Substitutions in a nanobody against a Bordetella DUF4087 protein

The surface that the nanobody covered on its target, a DUF4087 domain-containing protein from Bordetella, was made largely of loops. Methionine and proline side chains formed a nonpolar patch, with a phenylalanine and several acidic residues around it. All structures and outcomes described here came from computation, and none was measured in an experiment.

Target sequence: MKKIAFVLLAASSLIGAPSFAQDRESRCGWIENDMPSGMTLTDKDGNWTIATMTYAADGFDEHMPEVNAQEACGCLDVEVDKASKRVTRLFGGKVIQKKVCASDPSLR

Starting nanobody sequence: EVQLVESGGGLVQAGGSLRLFCAASGFTIGDYAIAWLRQAPGKRREWVALITLEDKTRYADSVKDRFTISRDNAKNTVSLQMNSLKPEDTAIYFCARNLDDGGILWGQGTQVTVSS

Residues are numbered sequentially along each chain, without an antibody numbering scheme. At the start, binder Ala35 and Leu50 lay against target Met53, binder Trp47 against target Met35, and binder Leu37, Ile104 and Trp106 against target Pro36. Binder Lys56 and Arg58 formed salt bridges with target Asp61. A script chose the substitutions, and each trial was compared with the baseline, the best design up to that point.

Trial 1 made A33Y in CDR1, and predicted affinity fell sharply. Binder Ala33 had only grazed target Met53, and with tyrosine there the complex could not be modelled reliably. The large ring probably needed more room than the site offered.

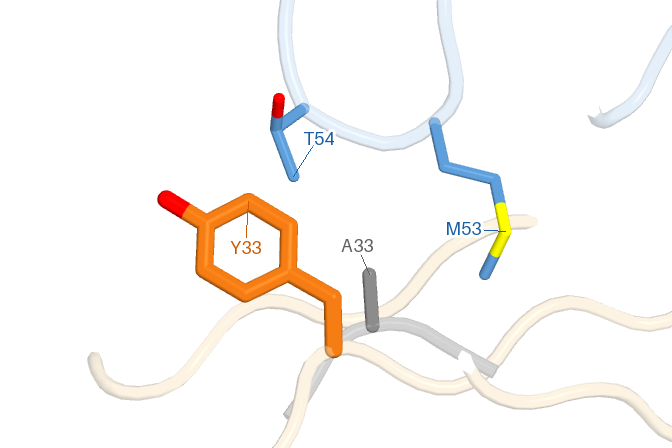
A33Y near target Met53 and Thr54, with the old side chain in gray, the new one in orange and target residues in blue. Here and below, any dashes link polar atoms that lie close in one sampled model; the text follows the consensus of the predictions, so the two can differ.

Trial 2, R58I in CDR2, was predicted to bind more weakly. Binder Arg58 had rested against target Phe60 and Asp61, pairing its charge with the aspartate. Isoleucine cannot form that salt bridge, which may have mattered in this background, but the variant's placement was too uncertain to tell.

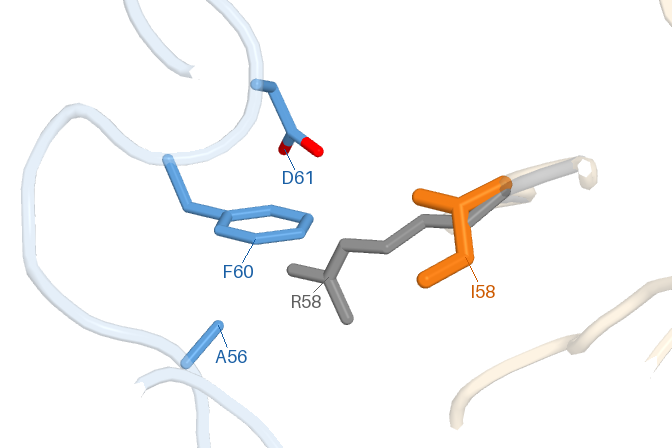
R58I laid onto the earlier design's pose, with target Ala56, Phe60 and Asp61.

In trial 3, A35G in CDR1 was strongly disfavored by the calculation. The methyl group of binder Ala35 had touched target Met53, and the glycine variant had no dependable binding position. Removing the side chain may have both cost a nonpolar contact and loosened the backbone.

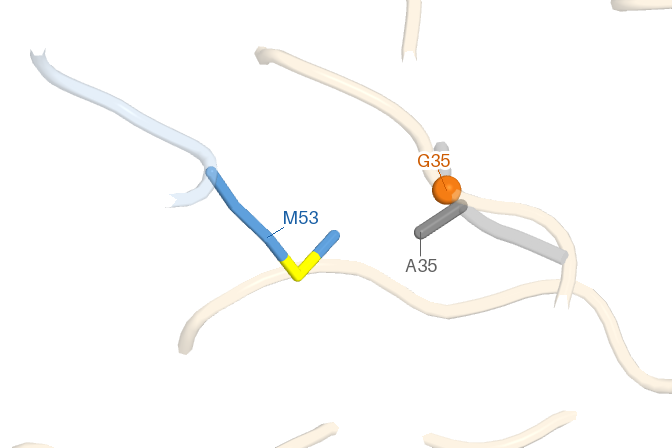
A35G beside target Met53.

Trial 4 introduced I34M in CDR1 and left predicted affinity about the same. Either side chain only brushed target Met53, consistent with a position that usually points into the nanobody's core. Binder Leu50 lost its contact with that methionine at no evident cost. The starting design remained the baseline.

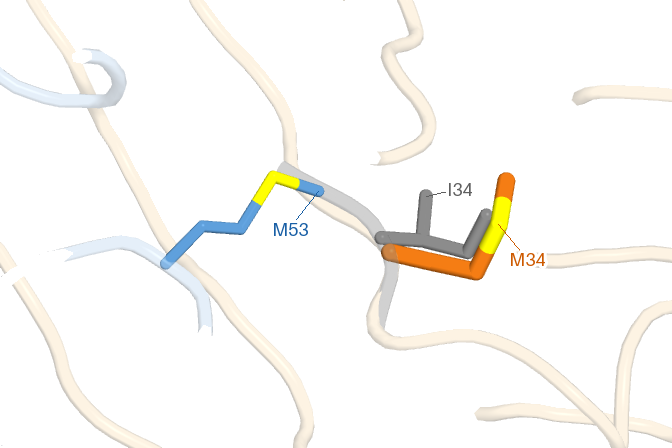
I34M near target Met53.

With I104L in CDR3, trial 5 also showed little change in predicted affinity. Leucine lay against target Pro36 as isoleucine had, while binder Ala35 gained contact with the proline and binder Trp106 lost it. These equally sized nonpolar side chains seemed to serve alike, and Ile104 was retained.

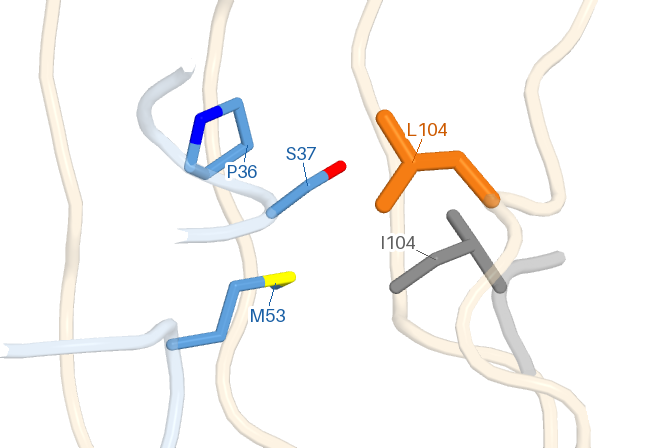
I104L with target Pro36, Ser37 and Met53.

Trial 6 made A35I, and predicted affinity increased. Where binder Ala35 had reached only target Met53, isoleucine also met target Met35 and Pro36, plausibly filling more of the nonpolar patch. A backbone hydrogen bond appeared between binder Arg45 and target Gln70 as well. This variant became the baseline.

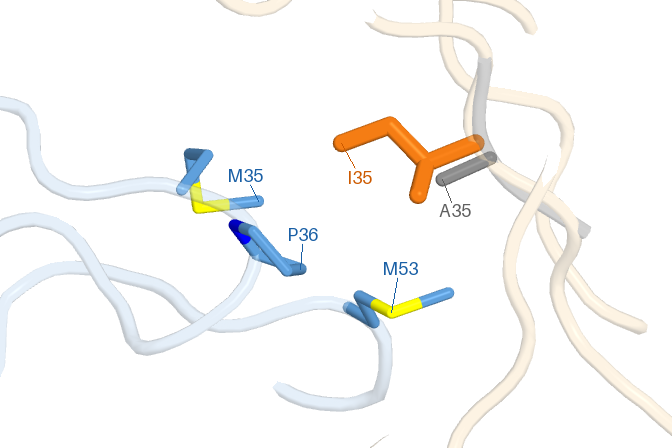
A35I with target Met35, Pro36 and Met53.

Trial 7 combined A33G, L50I and R58I, and the design was predicted to bind much more tightly. Binder Ala33 had by then been resting against target Met53, which glycine only skimmed. In CDR2, binder Ile50 kept leucine's contact with target Met53 and added target Met35. Binder Ile58 gave up arginine's salt bridge but lay against target Ala56, Phe60 and Asp61. Elsewhere, binder Trp47 reached target Phe60 and binder Thr52 reached target Thr54 and Tyr55. The salt bridge from binder Lys56 to target Asp61 disappeared, as did the hydrogen bond to target Gln70.

Broader nonpolar packing seemed to outweigh the lost polar links, though no single substitution could be credited. R58I had been disfavored alone, so its effect probably depended on its neighbors. All three substitutions were carried forward.

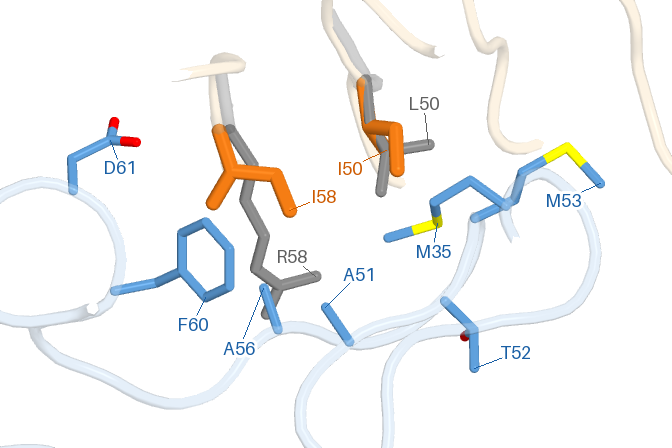
R58I and L50I, with the old binder laid onto the new pose, among target residues including Met35, Met53, Ala56, Phe60 and Asp61.

In trial 8, K56W in CDR2 caused a large decrease in predicted affinity. In the baseline, binder Lys56 lay against target Ala56, hydrogen-bonded to its backbone and formed a salt bridge with target Asp58. The tryptophan variant could not be placed with any certainty. A rigid, uncharged ring was probably a poor replacement for a flexible amine beside this acidic loop.

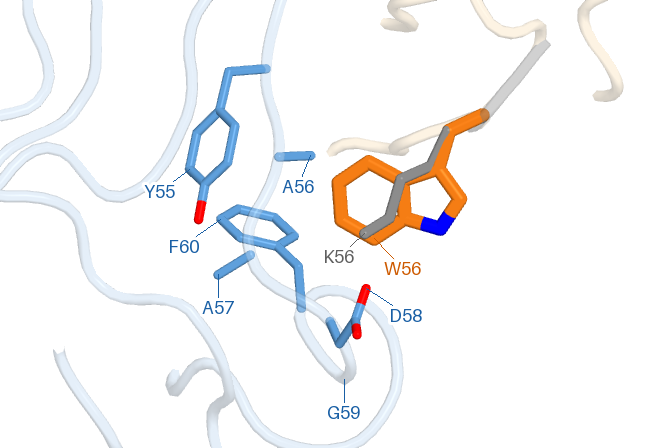
K56W laid onto the earlier design's pose, with target residues including Tyr55, Ala56 and Asp58.

Trial 9, T57S in CDR2, was neither favored nor disfavored by the calculation. Both residues made only marginal contact with target Asp61, so threonine's extra methyl group apparently contributed little. The baseline was kept.

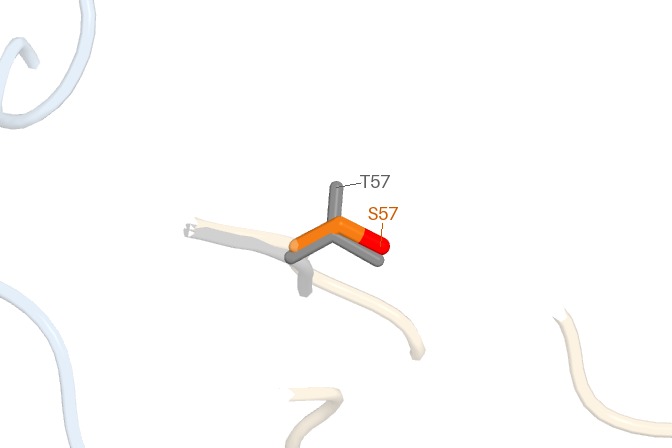
T57S, with no target residue close enough to be drawn.

Trial 10 made I35A, restoring the original residue, and predicted affinity rose. Binder position 35 kept its contact with target Met53 but gave up target Met35 and Pro36. Binder Ile50 shifted from target Met35 to Pro36, and binder Trp106 left the proline. These contacts did not readily explain the gain. Isoleucine had been favored at position 35 before the changes of trial 7, so one possibility was that it became too bulky once Ile50 shared the same patch. The variant became the new baseline.

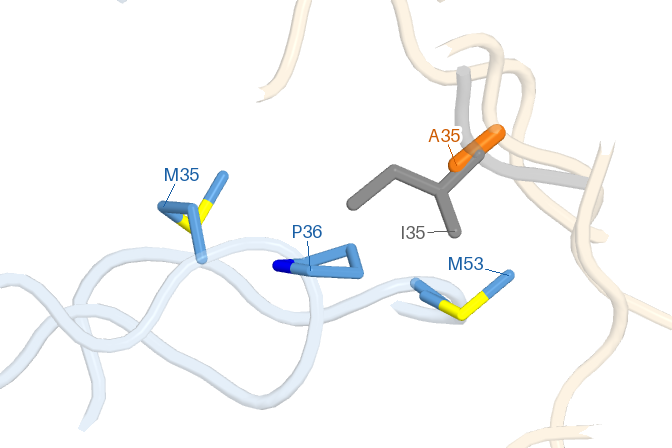
I35A with target Met35, Pro36 and Met53.

In trial 11, R97K at the start of CDR3 left predicted affinity essentially unchanged. Arginine and lysine carry the same charge, and each had only a glancing contact with target Met53. The substitution was not kept.

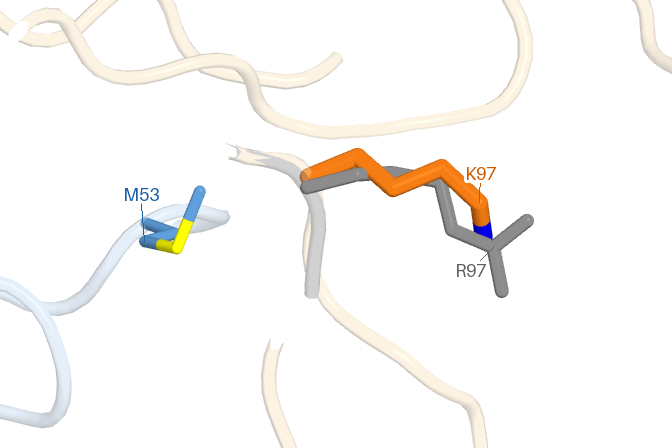
R97K near target Met53.

Trial 12 made I58L, which was predicted to bind more weakly. Leucine still met target Ala56 and Phe60 but no longer reached target Asp61, and binder Trp47 lost its contact with the phenylalanine. The two side chains are isomers, so shape was the likely cause, with isoleucine's branch near the backbone fitting this surface better. Ile58 stayed.

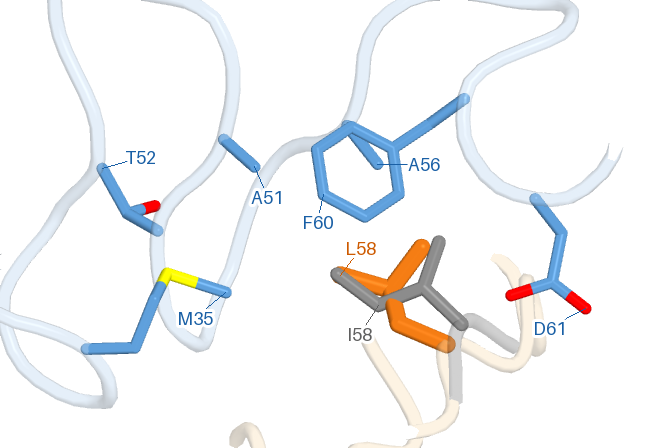
I58L among target residues including Ala56, Phe60 and Asp61.

Trial 13 brought together G33V, I58F and I104Y, and predicted affinity fell steeply. In the baseline, binder Gly33 skimmed target Met53 and Thr54, binder Ile58 lay against target Ala56, Phe60 and Asp61, and binder Ile104 covered target Pro36. No trustworthy complex emerged for the variant. Every substitution added bulk, so crowding was plausible, but their effects could not be separated.

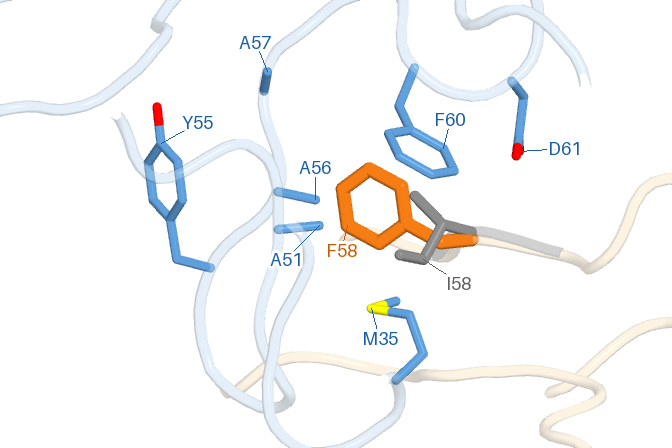
I58F laid onto the earlier design's pose, with target residues including Ala56, Phe60 and Asp61.

In trial 14, T52P in CDR2 was disfavored by the calculation. Binder Thr52 had touched target Thr54 and Tyr55, whereas proline kept only the threonine contact. Losing the tyrosine, perhaps along with proline's constraint on the backbone, could account for the decline.

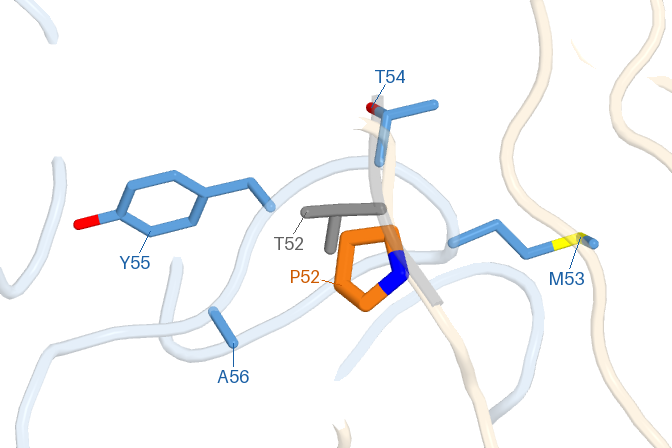
T52P with target residues including Thr54 and Tyr55.

Trial 15 combined I50A, A96P and I104M, and the design was predicted to bind far more weakly. Binder Ile50 had covered target Pro36 and Met53, binder Ala96 had been at the fringe of that methionine, and binder Ile104 had sat on the proline. The variant's position on the target was unresolved. Shrinking position 50 could have left a gap, and proline could have distorted the strand entering CDR3, but neither was tested alone.

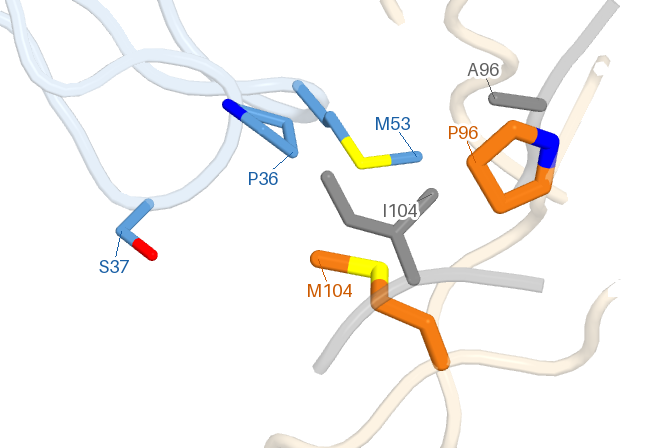
I104M and A96P with target Pro36, Ser37 and Met53.

With Y59R in CDR2, trial 16 left predicted affinity roughly where it was. Arginine preserved the backbone hydrogen bond from binder position 59 to target Asp61 and added a salt bridge, while binder Ile58 lost contact with that aspartate. The changes may have offset each other, or an exposed charge pair may simply have been worth little. The baseline did not change.

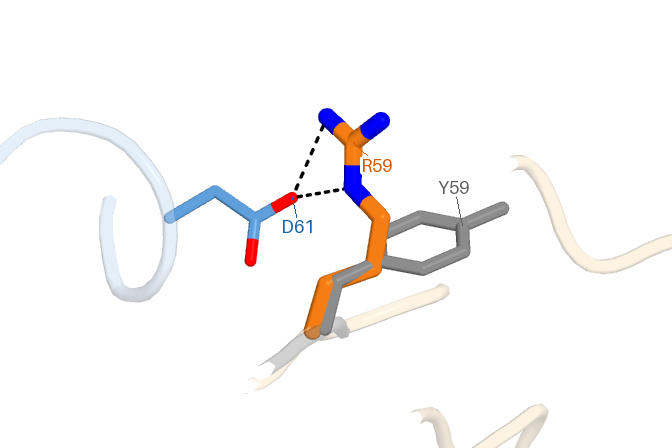
Y59R beside target Asp61.

Trial 17 made G33F, and predicted affinity decreased greatly. Binder Gly33 had lain just within reach of target Met53 and Thr54, and the phenylalanine variant gave no reliable model of the complex. As with tyrosine earlier, the result suggested too little space for an aromatic ring.

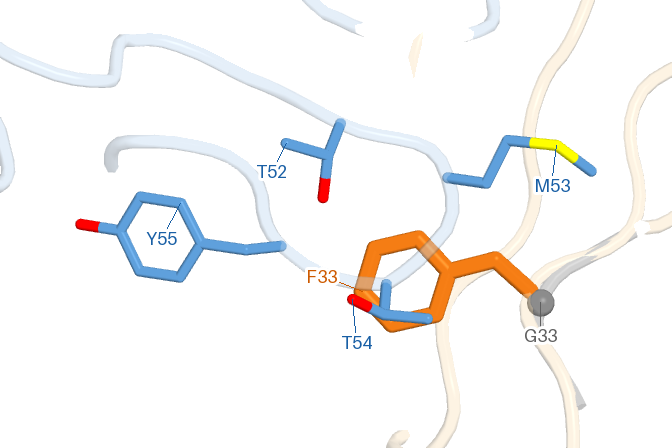
G33F laid onto the earlier design's pose, with target Thr52, Met53, Thr54 and Tyr55.

In trial 18, I58R, Y59P and I104V together were heavily disfavored by the calculation. The variant had no well-defined placement, so only the old contacts offered clues. Arginine put a charge where binder Ile58 had met target Ala56, Phe60 and Asp61. Proline, which lacks an amide hydrogen, may have disrupted the backbone bond from binder Tyr59 to target Asp61, and valine shortened the binder side chain facing target Pro36. Any of these might have contributed.

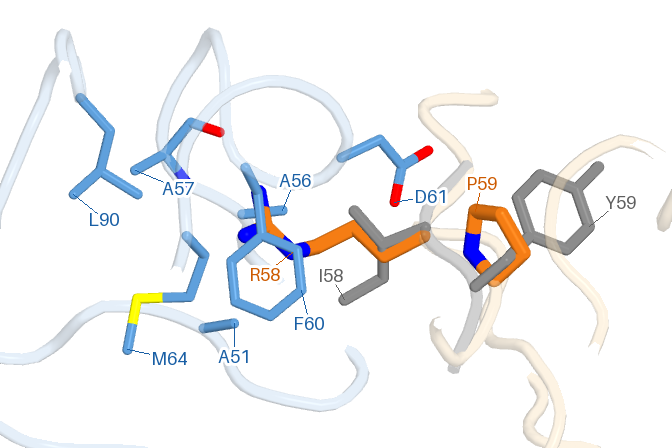
I58R and Y59P laid onto the earlier design's pose, with target residues including Ala56, Phe60 and Asp61.

The best design overall was the baseline set in trial 10, which differed from the start by A33G, L50I and R58I. It was predicted to bind much more tightly than the starting nanobody, and its interface was modelled with confidence.

Final nanobody sequence: EVQLVESGGGLVQAGGSLRLFCAASGFTIGDYGIAWLRQAPGKRREWVAIITLEDKTIYADSVKDRFTISRDNAKNTVSLQMNSLKPEDTAIYFCARNLDDGGILWGQGTQVTVSS

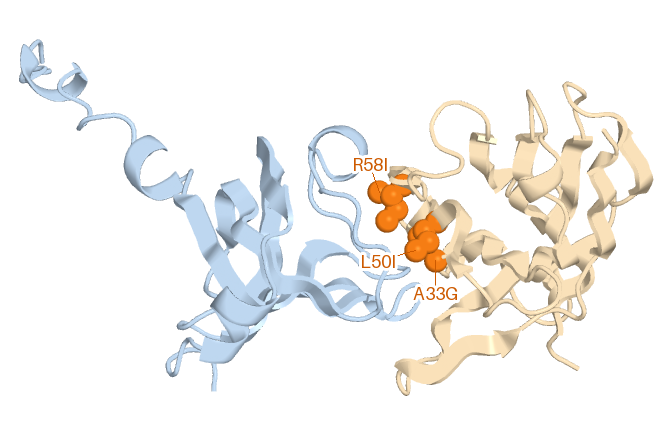
The whole final complex, with the target in pale blue, the binder in pale orange and the side chains that differ from the start as orange spheres.

The predictions favored closely fitted nonpolar contact with target Met35, Pro36, Met53 and Phe60. Binder Leu37, Trp47, Ile50, Ile58 and Ile104 supplied much of it, with Asn98 also against target Met53. Isoleucine was preferred to leucine at binder position 58, while either served at 104. Binder position 35 did best with a nonpolar side chain sized to its neighbors, which meant alanine once Gly33, Ile50 and Ile58 were present, and position 33 did best kept small. Around this patch, the calculation favored binder Thr52 against target Thr54 and Tyr55, and binder Lys56 at target Ala56 and Asp58. Target Asp61 made hydrogen bonds with binder Tyr59 and Lys64, and an added salt bridge there brought no predicted gain.

The predictions argued against aromatic rings at binder position 33, glycine at 35, proline at 52 and tryptophan at 56. They also showed that a substitution's value could depend on its surroundings, so results at positions 35 and 58 should be rechecked whenever nearby residues change.